Researcher: The target is an MIP18 family-like domain-containing protein from Chloroflexota, possibly a single domain of it.

Target sequence: MLNEDMVRAALRNVYDPEIGLNIVDLGLVYNIDVVEEGKRVNIDMTLTTPACPAGPMIIDNAQKEVMTLRDVHPELAETKINLVWTPFWNPSLMSEDAKAELGYF

Starting minibinder: SRLERRKARYLAELRRLRREWRRAGYSEENERRLRRIERFVRGVEDIDDLDMTFSQMAMLAILLFRREMRRRRRRQ

This is the structural model for those sequences.
């Protein structure tokens, strides 16, 4: 059955083109809910700034990437991306690998 | 106004960053990032949004600049 870890793994294929790191390692994914026995995925995510010019593309790519899970989980009918701004993103939310790549320590 | 004074302060800081970064090494990507921050500062209408977003954009720009400089030194 489709679960949050599978969704998160798919989201690791989605990159912020300005930074060159995936959105999971950047700490942009705040919440993943898999509901209705895997038929619906709800994702709360943010961007590094409200002024990010790549924002629409990142969200569209996240939507598309999660929906590719239908190849193995045909019950998946819908993915909803909710863009949220609370809390605002900051570099401390990044994974250890991303922090090391950007020199945030 | 208080908003316009704050914008002037941040624009002056961006000018200082640009000078410092050009002395360390030219990067077209960093020039584009600084221009984006400048455009944001000029267009924002709420002082709390200005302060929060400027802080995040500037911090990220600094980190990306430092990464670029490390990458150049490693290749040299």
């Amino acid at each position: 059955m489709l679960n949050e870890d599978m969704v998160r793994a798919a989201l690791r294929n989605v990159y912020d083109p300005e930074i060159g790191l995936n959105i999971v390692d950047l700490g942009l994914v705040y919440n993943i809910d898999v509901v209705e026995e895997g038929k619906r995925v709800n994702i709360d995510m943010t961007l590094t700034t409200p002024a990010c010019p790549a924002g629409p593309m990142i969200i569209d790519n996240a939507q598309k990437e999660v929906m590719t899970l239908r190849d193995v989980h045909p019950e998946l009918a819908e993915t909803k991306i909710n863009l949220v701004w609370t809390p605002f993103w900051n570099p401390s939310l990044m994974s250890e690998d991303a922090k090391a790549e950007l020199g945030y320590f | 106004s208080r908003l316009e004074r704050r914008k002037a302060r941040y624009l002056a800081e961006l000018r200082r960053l640009r000078r410092e970064w050009r002395r360390a090494g030219y990067s077209e990507e960093n020039e584009r990032r600084l221009r984006r921050i400048e455009r944001f500062v000029r267009g924002v209408e709420d002082i709390d949004d200005l302060d929060m977003t400027f802080s995040q954009m500037a911090m990220l720009a600094i980190l990306l600049f430092r990464r670029e400089m490390r990458r150049r030194r490693r290749r040299q």

Modeller: All structures and outcomes here come from computation, not from measurement.

Researcher: Taking the starting binder as the template, what does G43F+D49E do?

Modeller: Predicted binding is sharply reduced. Neither binder residue, G43 in helix 2 or D49 in helix 3, has a steady target contact in the template, and the variant cannot be placed reliably. A bulky ring replacing glycine might crowd its surroundings, but the contacts offer no explanation.

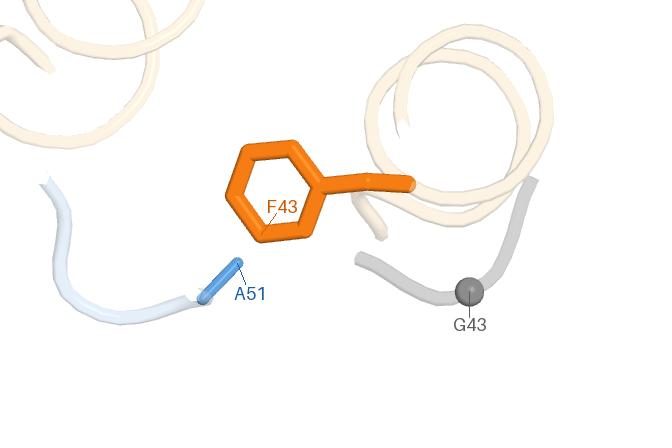
G43F near target A51, with the variant laid onto the template's pose, the old side chain gray, the new one orange and target residues blue. Dashes in these pictures mark polar contacts in a single prediction; the discussion ignores those that don't recur across predictions.

Researcher: What about R67K+R70T, in helix 3?

Modeller: It is predicted to weaken binding greatly. Binder R67 forms a salt bridge with target E101, lies against L102 and hydrogen-bonds to the I19 backbone, while binder R70 bonds to the E101 backbone. The variant's position is uncertain. Lysine keeps the charge, but it and threonine may lack arginine's reach.

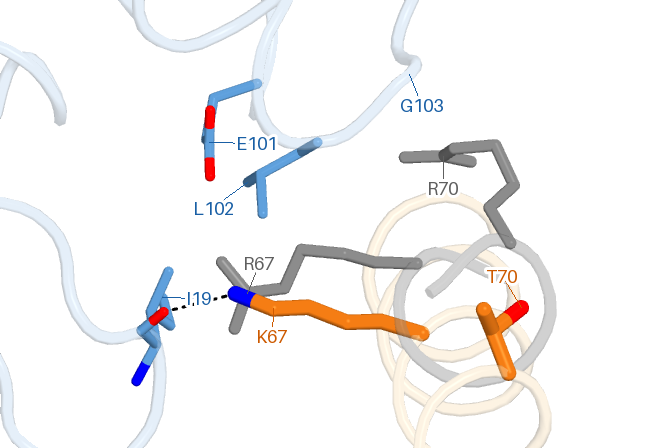
R67K+R70T with target I19, E101, L102 and G103.

Researcher: And R67F+R70M at the same positions?

Modeller: Predicted binding is again greatly reduced, with no dependable binding arrangement. Neither new side chain can form a salt bridge or donate a hydrogen bond, so hydrophobic bulk seems a poor substitute beside target E101.

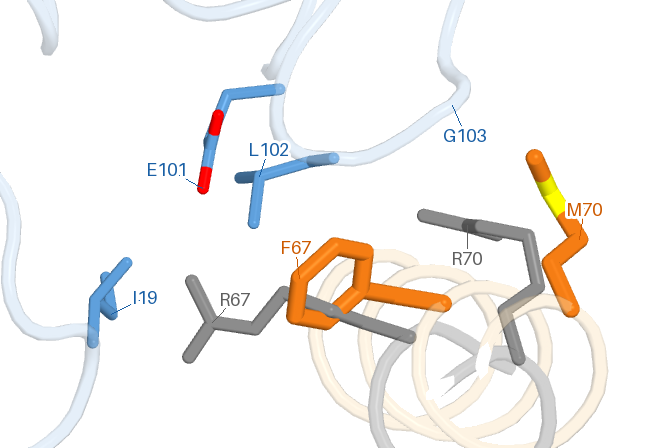
R67F+R70M with target I19, E101, L102 and G103.

Researcher: How does L60I+R70Q fare?

Modeller: It is predicted to weaken binding. Binder L60, in helix 3, rests against target I19 and T48. Isoleucine branches closer to the backbone and may fit differently, while glutamine may miss R70's backbone bond. The variant's placement is too uncertain to say.

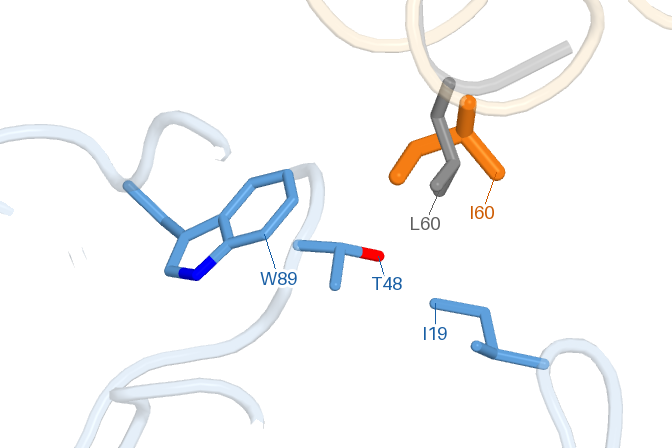
L60I with target I19, T48 and W89.

Researcher: What happens with D49E+Q56N?

Modeller: Predicted binding is improved, and this becomes the template. In helix 3, N56 keeps glutamine's hydrogen bond to the target W89 backbone and its contact with N90. Binder position 49 still has no steady partner, and binder L63 loses target P91. The shorter amide may bond with less flexibility, though the contacts show no clear gain. D49E is tolerated here, casting suspicion on G43F in the first trial.

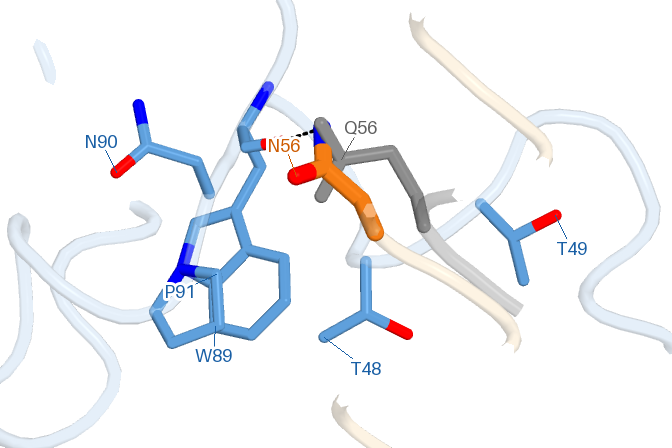
Q56N with target T48, T49, W89, N90 and P91.

Researcher: What is the effect of R36G+R70F?

Modeller: Predicted binding is reduced. Binder R36, in helix 2, pairs with target E18 and touches P53, whereas glycine only grazes A51. F70 loses the bond to the target E101 backbone, and binder R67 loses its salt bridge there. Binder E49 gains target F88, but that probably cannot offset the missing polar links.

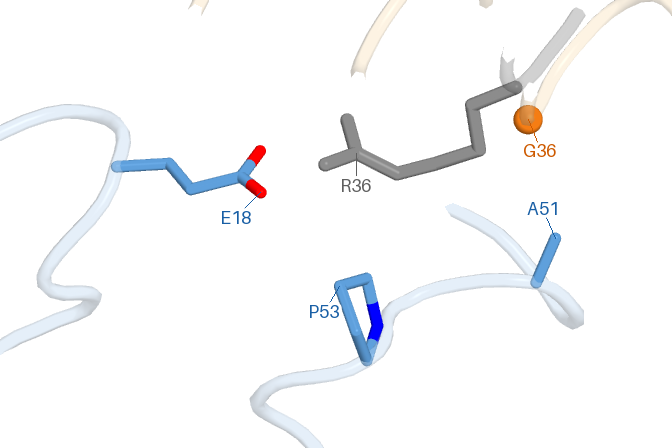
R36G with target E18, A51 and P53.

Researcher: And R33H+R36K, both in helix 2?

Modeller: The pair is predicted to weaken binding. H33 still touches target E18 but loses arginine's salt bridge. K36 keeps its own bridge to E18 and shifts from target P53 to T49. Binder N56 gains target P91, while binder T53 loses P50. Weaker charge pairing or altered packing could be responsible.

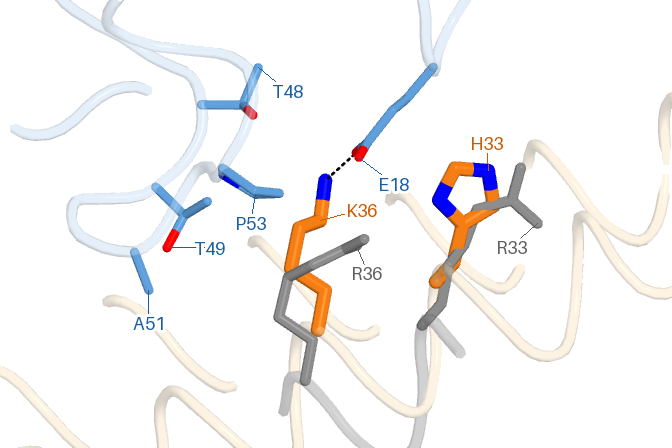
R33H+R36K with target E18, T48, T49, A51 and P53.

Researcher: What does R33I+M59E give?

Modeller: Predicted binding is improved, so both edits enter the template. I33 trades the salt bridge with target E18 for hydrophobic contact with I19, so that bridge is evidently dispensable. In helix 3, E59 lies against target P91 and Y104, as methionine does. Binder R36 leaves target P53 but adds a salt bridge to D16 and a hydrogen bond to T48. That network may outweigh the contacts binder L60 and L64 lose with target T48 and I19, respectively.

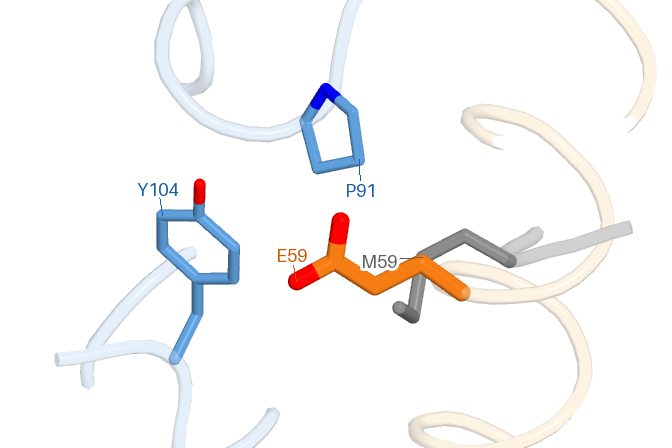
M59E with target P91 and Y104.

Researcher: How about F40A+M57E?

Modeller: It is predicted to weaken binding substantially. Binder F40, in helix 2, covers target T49 and P50, while alanine just brushes T49 and A51. Binder M57, in helix 3, meets target T48, T49 and W89, but glutamate retains only T49. Binder I33 also loses target I19. Removing a ring and adding charge probably disrupts a hydrophobic cluster.

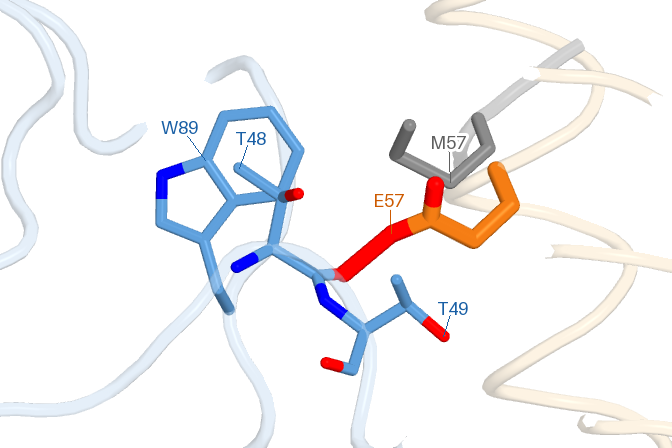
M57E with target T48, T49 and W89.

Researcher: And D48Y+T53V, in helix 3?

Modeller: Predicted binding is improved, giving a new template. Binder position 48 has no steady target contact before or after. Binder T53 touches target T49, and V53 reaches P50 and F88 too. Swapping a hydroxyl for a methyl plausibly suits those nonpolar rings, though Y48 could contribute indirectly.

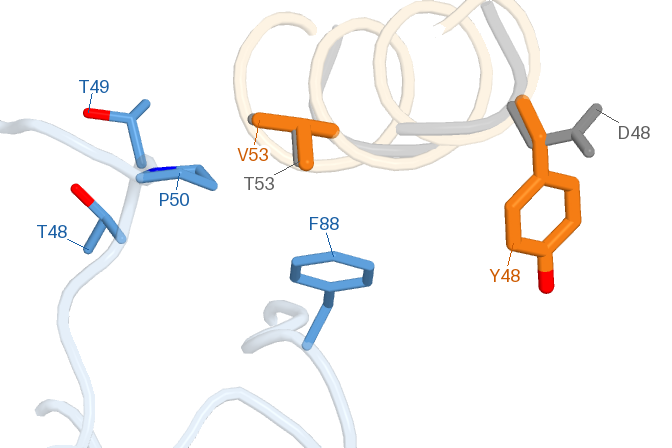
D48Y+T53V with target T48, T49, P50 and F88.

Researcher: What follows from L60G+L63E?

Modeller: Predicted binding is heavily reduced, and the variant has no trustworthy placement. In the template's helix 3, L60 sits against target I19 and W89, and L63 against L102 and Y104. Glycine likely leaves a cavity and loosens the helix, while glutamate brings charge to a hydrophobic patch.

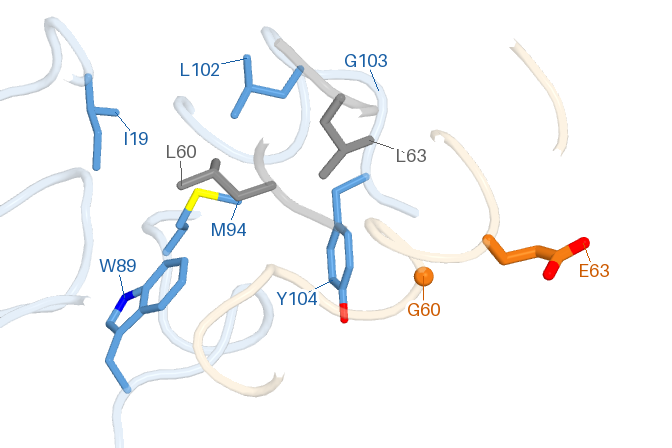
L60G+L63E, laid onto the template's pose, with target I19, W89, M94, L102, G103 and Y104.

Researcher: What about E29Q+M57A?

Modeller: This is predicted to weaken binding. In helix 2, E29 only skims target E18 and I19, whereas Q29 hydrogen-bonds to their backbones. But A57 gives up methionine's contacts with target T48 and W89 and scarcely reaches T49, which binder R36 and F40 also lose. The lost packing seems to outweigh the new bonds.

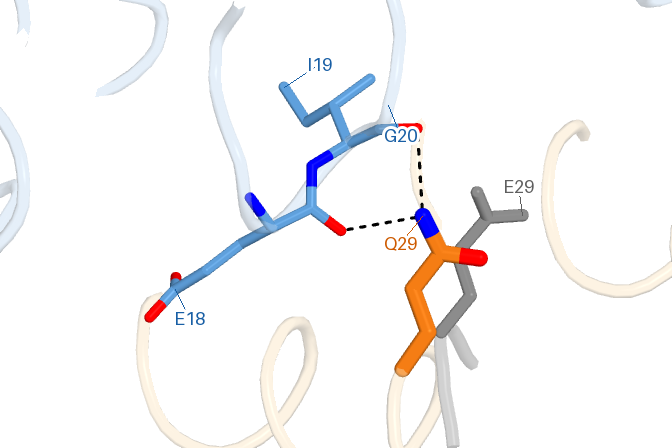
E29Q with target E18, I19 and G20.

Researcher: How does M52T+R72K compare?

Modeller: Predicted binding is improved, and the template takes both helix 3 edits. T52 touches target F88, as methionine does, and position 72 remains without a steady partner. Binder I33 gains target E18. A small side chain apparently suffices beside F88, but these modest changes do not clearly explain the gain.

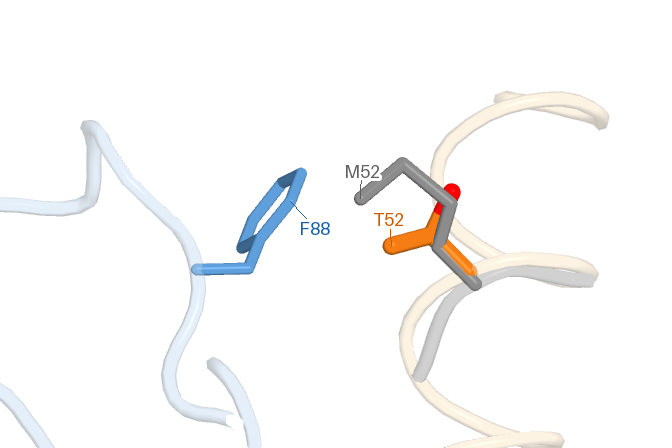
M52T with target F88.

Researcher: What does R9E+R22K do in helix 1?

Modeller: Predicted binding is essentially unchanged, so the template stays. Neither position makes steady target contact before or after, which probably explains why even a charge reversal passes unnoticed.

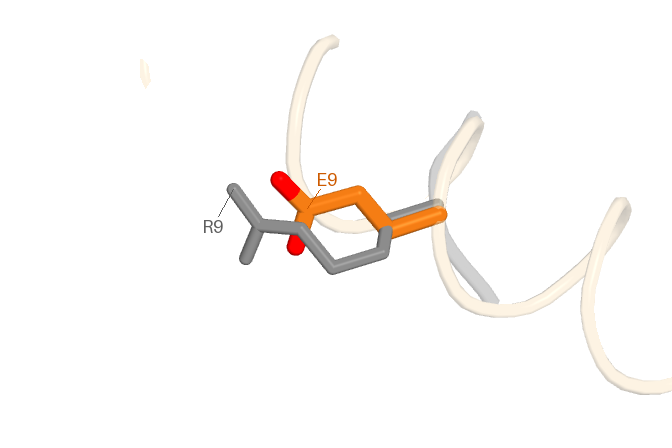
R9E, with no target residue close enough to draw.

Researcher: And A8R+R9E?

Modeller: Again predicted binding is about unchanged, and neither edit is kept. Old and new side chains alike lack steady target contacts, suggesting this part of helix 1 contributes little directly.

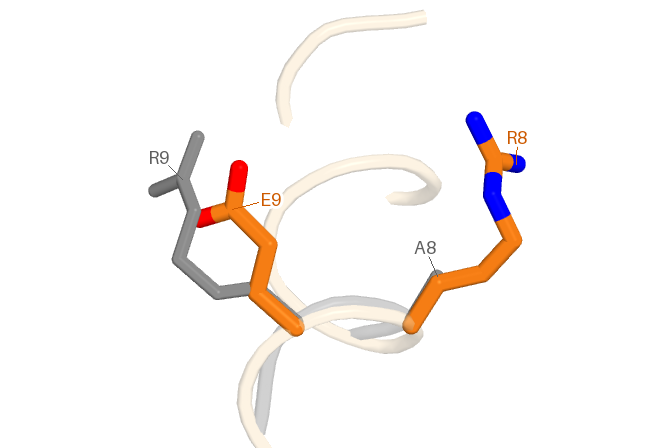
A8R+R9E, with no target residue close enough to draw.

Researcher: What happens with R67T+R70H?

Modeller: It is predicted to weaken binding severely. T67 keeps contact with target L102 and bonds to its backbone, but loses the E101 salt bridge. H70 loses the E101 backbone bond, and binder L63 leaves L102. A new hydrogen bond from binder E59 to target Y104 does not compensate. Engaging E101 appears important, although neither arginine is ever changed alone.

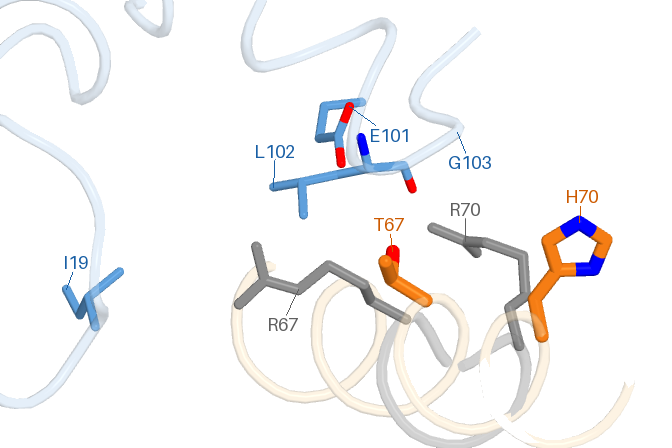
R67T+R70H with target I19, E101, L102 and G103.

Researcher: How about L63M+L64K, in helix 3?

Modeller: Predicted binding is greatly reduced. Both leucines touch target L102. M63 loses it, keeping only Y104, while K64 retains it and bonds to the target I19 backbone. Despite some new contacts elsewhere, binder R70 loses its E101 bond, and binder R32 and I33 leave target E18. The leucines may seat the helix in a way these flexible replacements cannot.

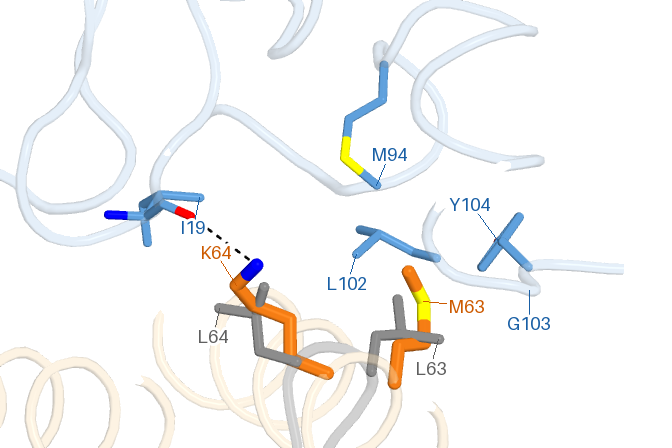
L63M+L64K with target I19, M94, L102, G103 and Y104.

Researcher: And E49K+R71K?

Modeller: The pair is predicted to weaken binding. K49 keeps glutamate's contact with target F88 and adds P50. In helix 3, however, K71 loses arginine's salt bridge to target E101, and elsewhere binder I33 loses target E18. Lysine's shorter reach at 71 is a plausible cause, though the charge reversal at 49 may matter.

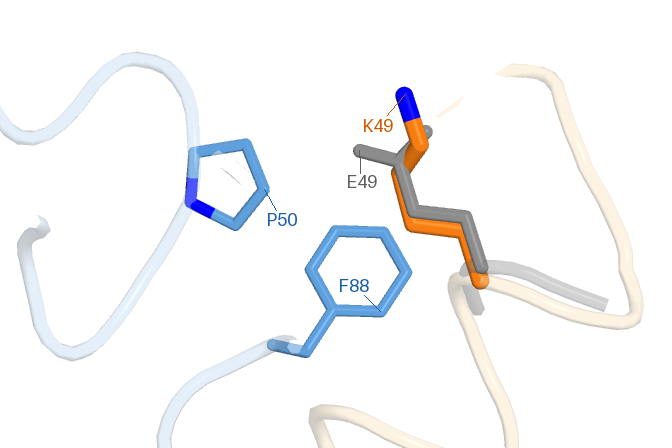
E49K with target P50 and F88.

Researcher: What does R32W+E59M do?

Modeller: Predicted binding is reduced. In helix 2, W32 keeps arginine's contact with target E18 and adds I19, while M59 touches target P91 and Y104 just as glutamate does. Binder R36 and R67 gain hydrogen bonds, but R36 loses its bridge to target D16, and binder I33 loses E18 and I19. The large ring may displace I33, although restoring methionine could also cost something.

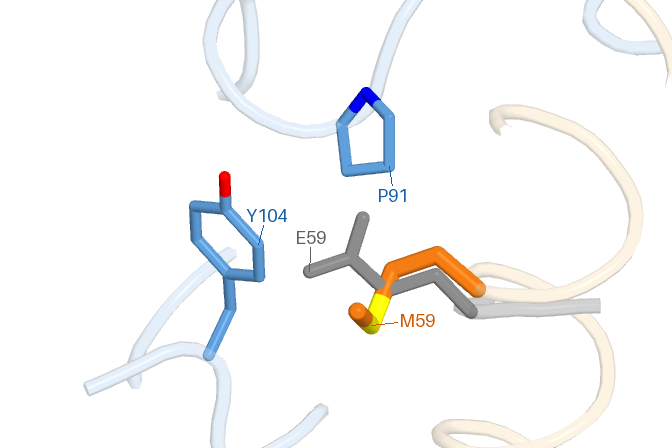
E59M with target P91 and Y104.

Researcher: Which design is best overall?

Modeller: The current template, carrying R33I+D48Y+D49E+M52T+T53V+Q56N+M59E+R72K. Its predicted binding is far better than the starting binder's, and its interface is modelled with confidence.

Final sequence: SRLERRKARYLAELRRLRREWRRAGYSEENERILRRIERFVRGVEDIYELDTVFSNMAELAILLFRREMRRKRRRQ

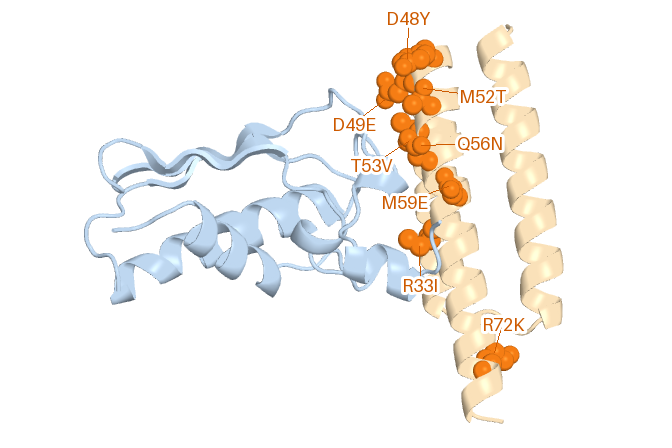
The final complex, with the target pale blue, the binder pale orange and side chains that differ from the start as orange spheres.

Researcher: What does this target want from a binder?

Modeller: The predictions favor a hydrophobic center on helices 2 and 3, flanked by arginines. Because edits come in pairs, each position's role is an inference. Binder F40, V53 and M57 cover the target surface formed by T48, T49, P50, F88 and W89. Binder I33 and L60 meet target I19, while binder L63 and L64 meet L102.

Around that center, the predictions favor binder R36 facing target D16 and E18, and binder R67, R70 and R71 around target E101. A short amide at binder 56 suits the target W89 backbone, threonine at 52 suffices beside target F88, and glutamate at 59 is accommodated by target P91 and Y104.

They argue against shrinking or charging the central hydrophobic residues, replacing those arginines even with lysine, and probably adding bulk at binder G43. The helix 1 edits make little difference, and new hydrogen bonds do not rescue predicted binding when established packing or salt bridges are lost.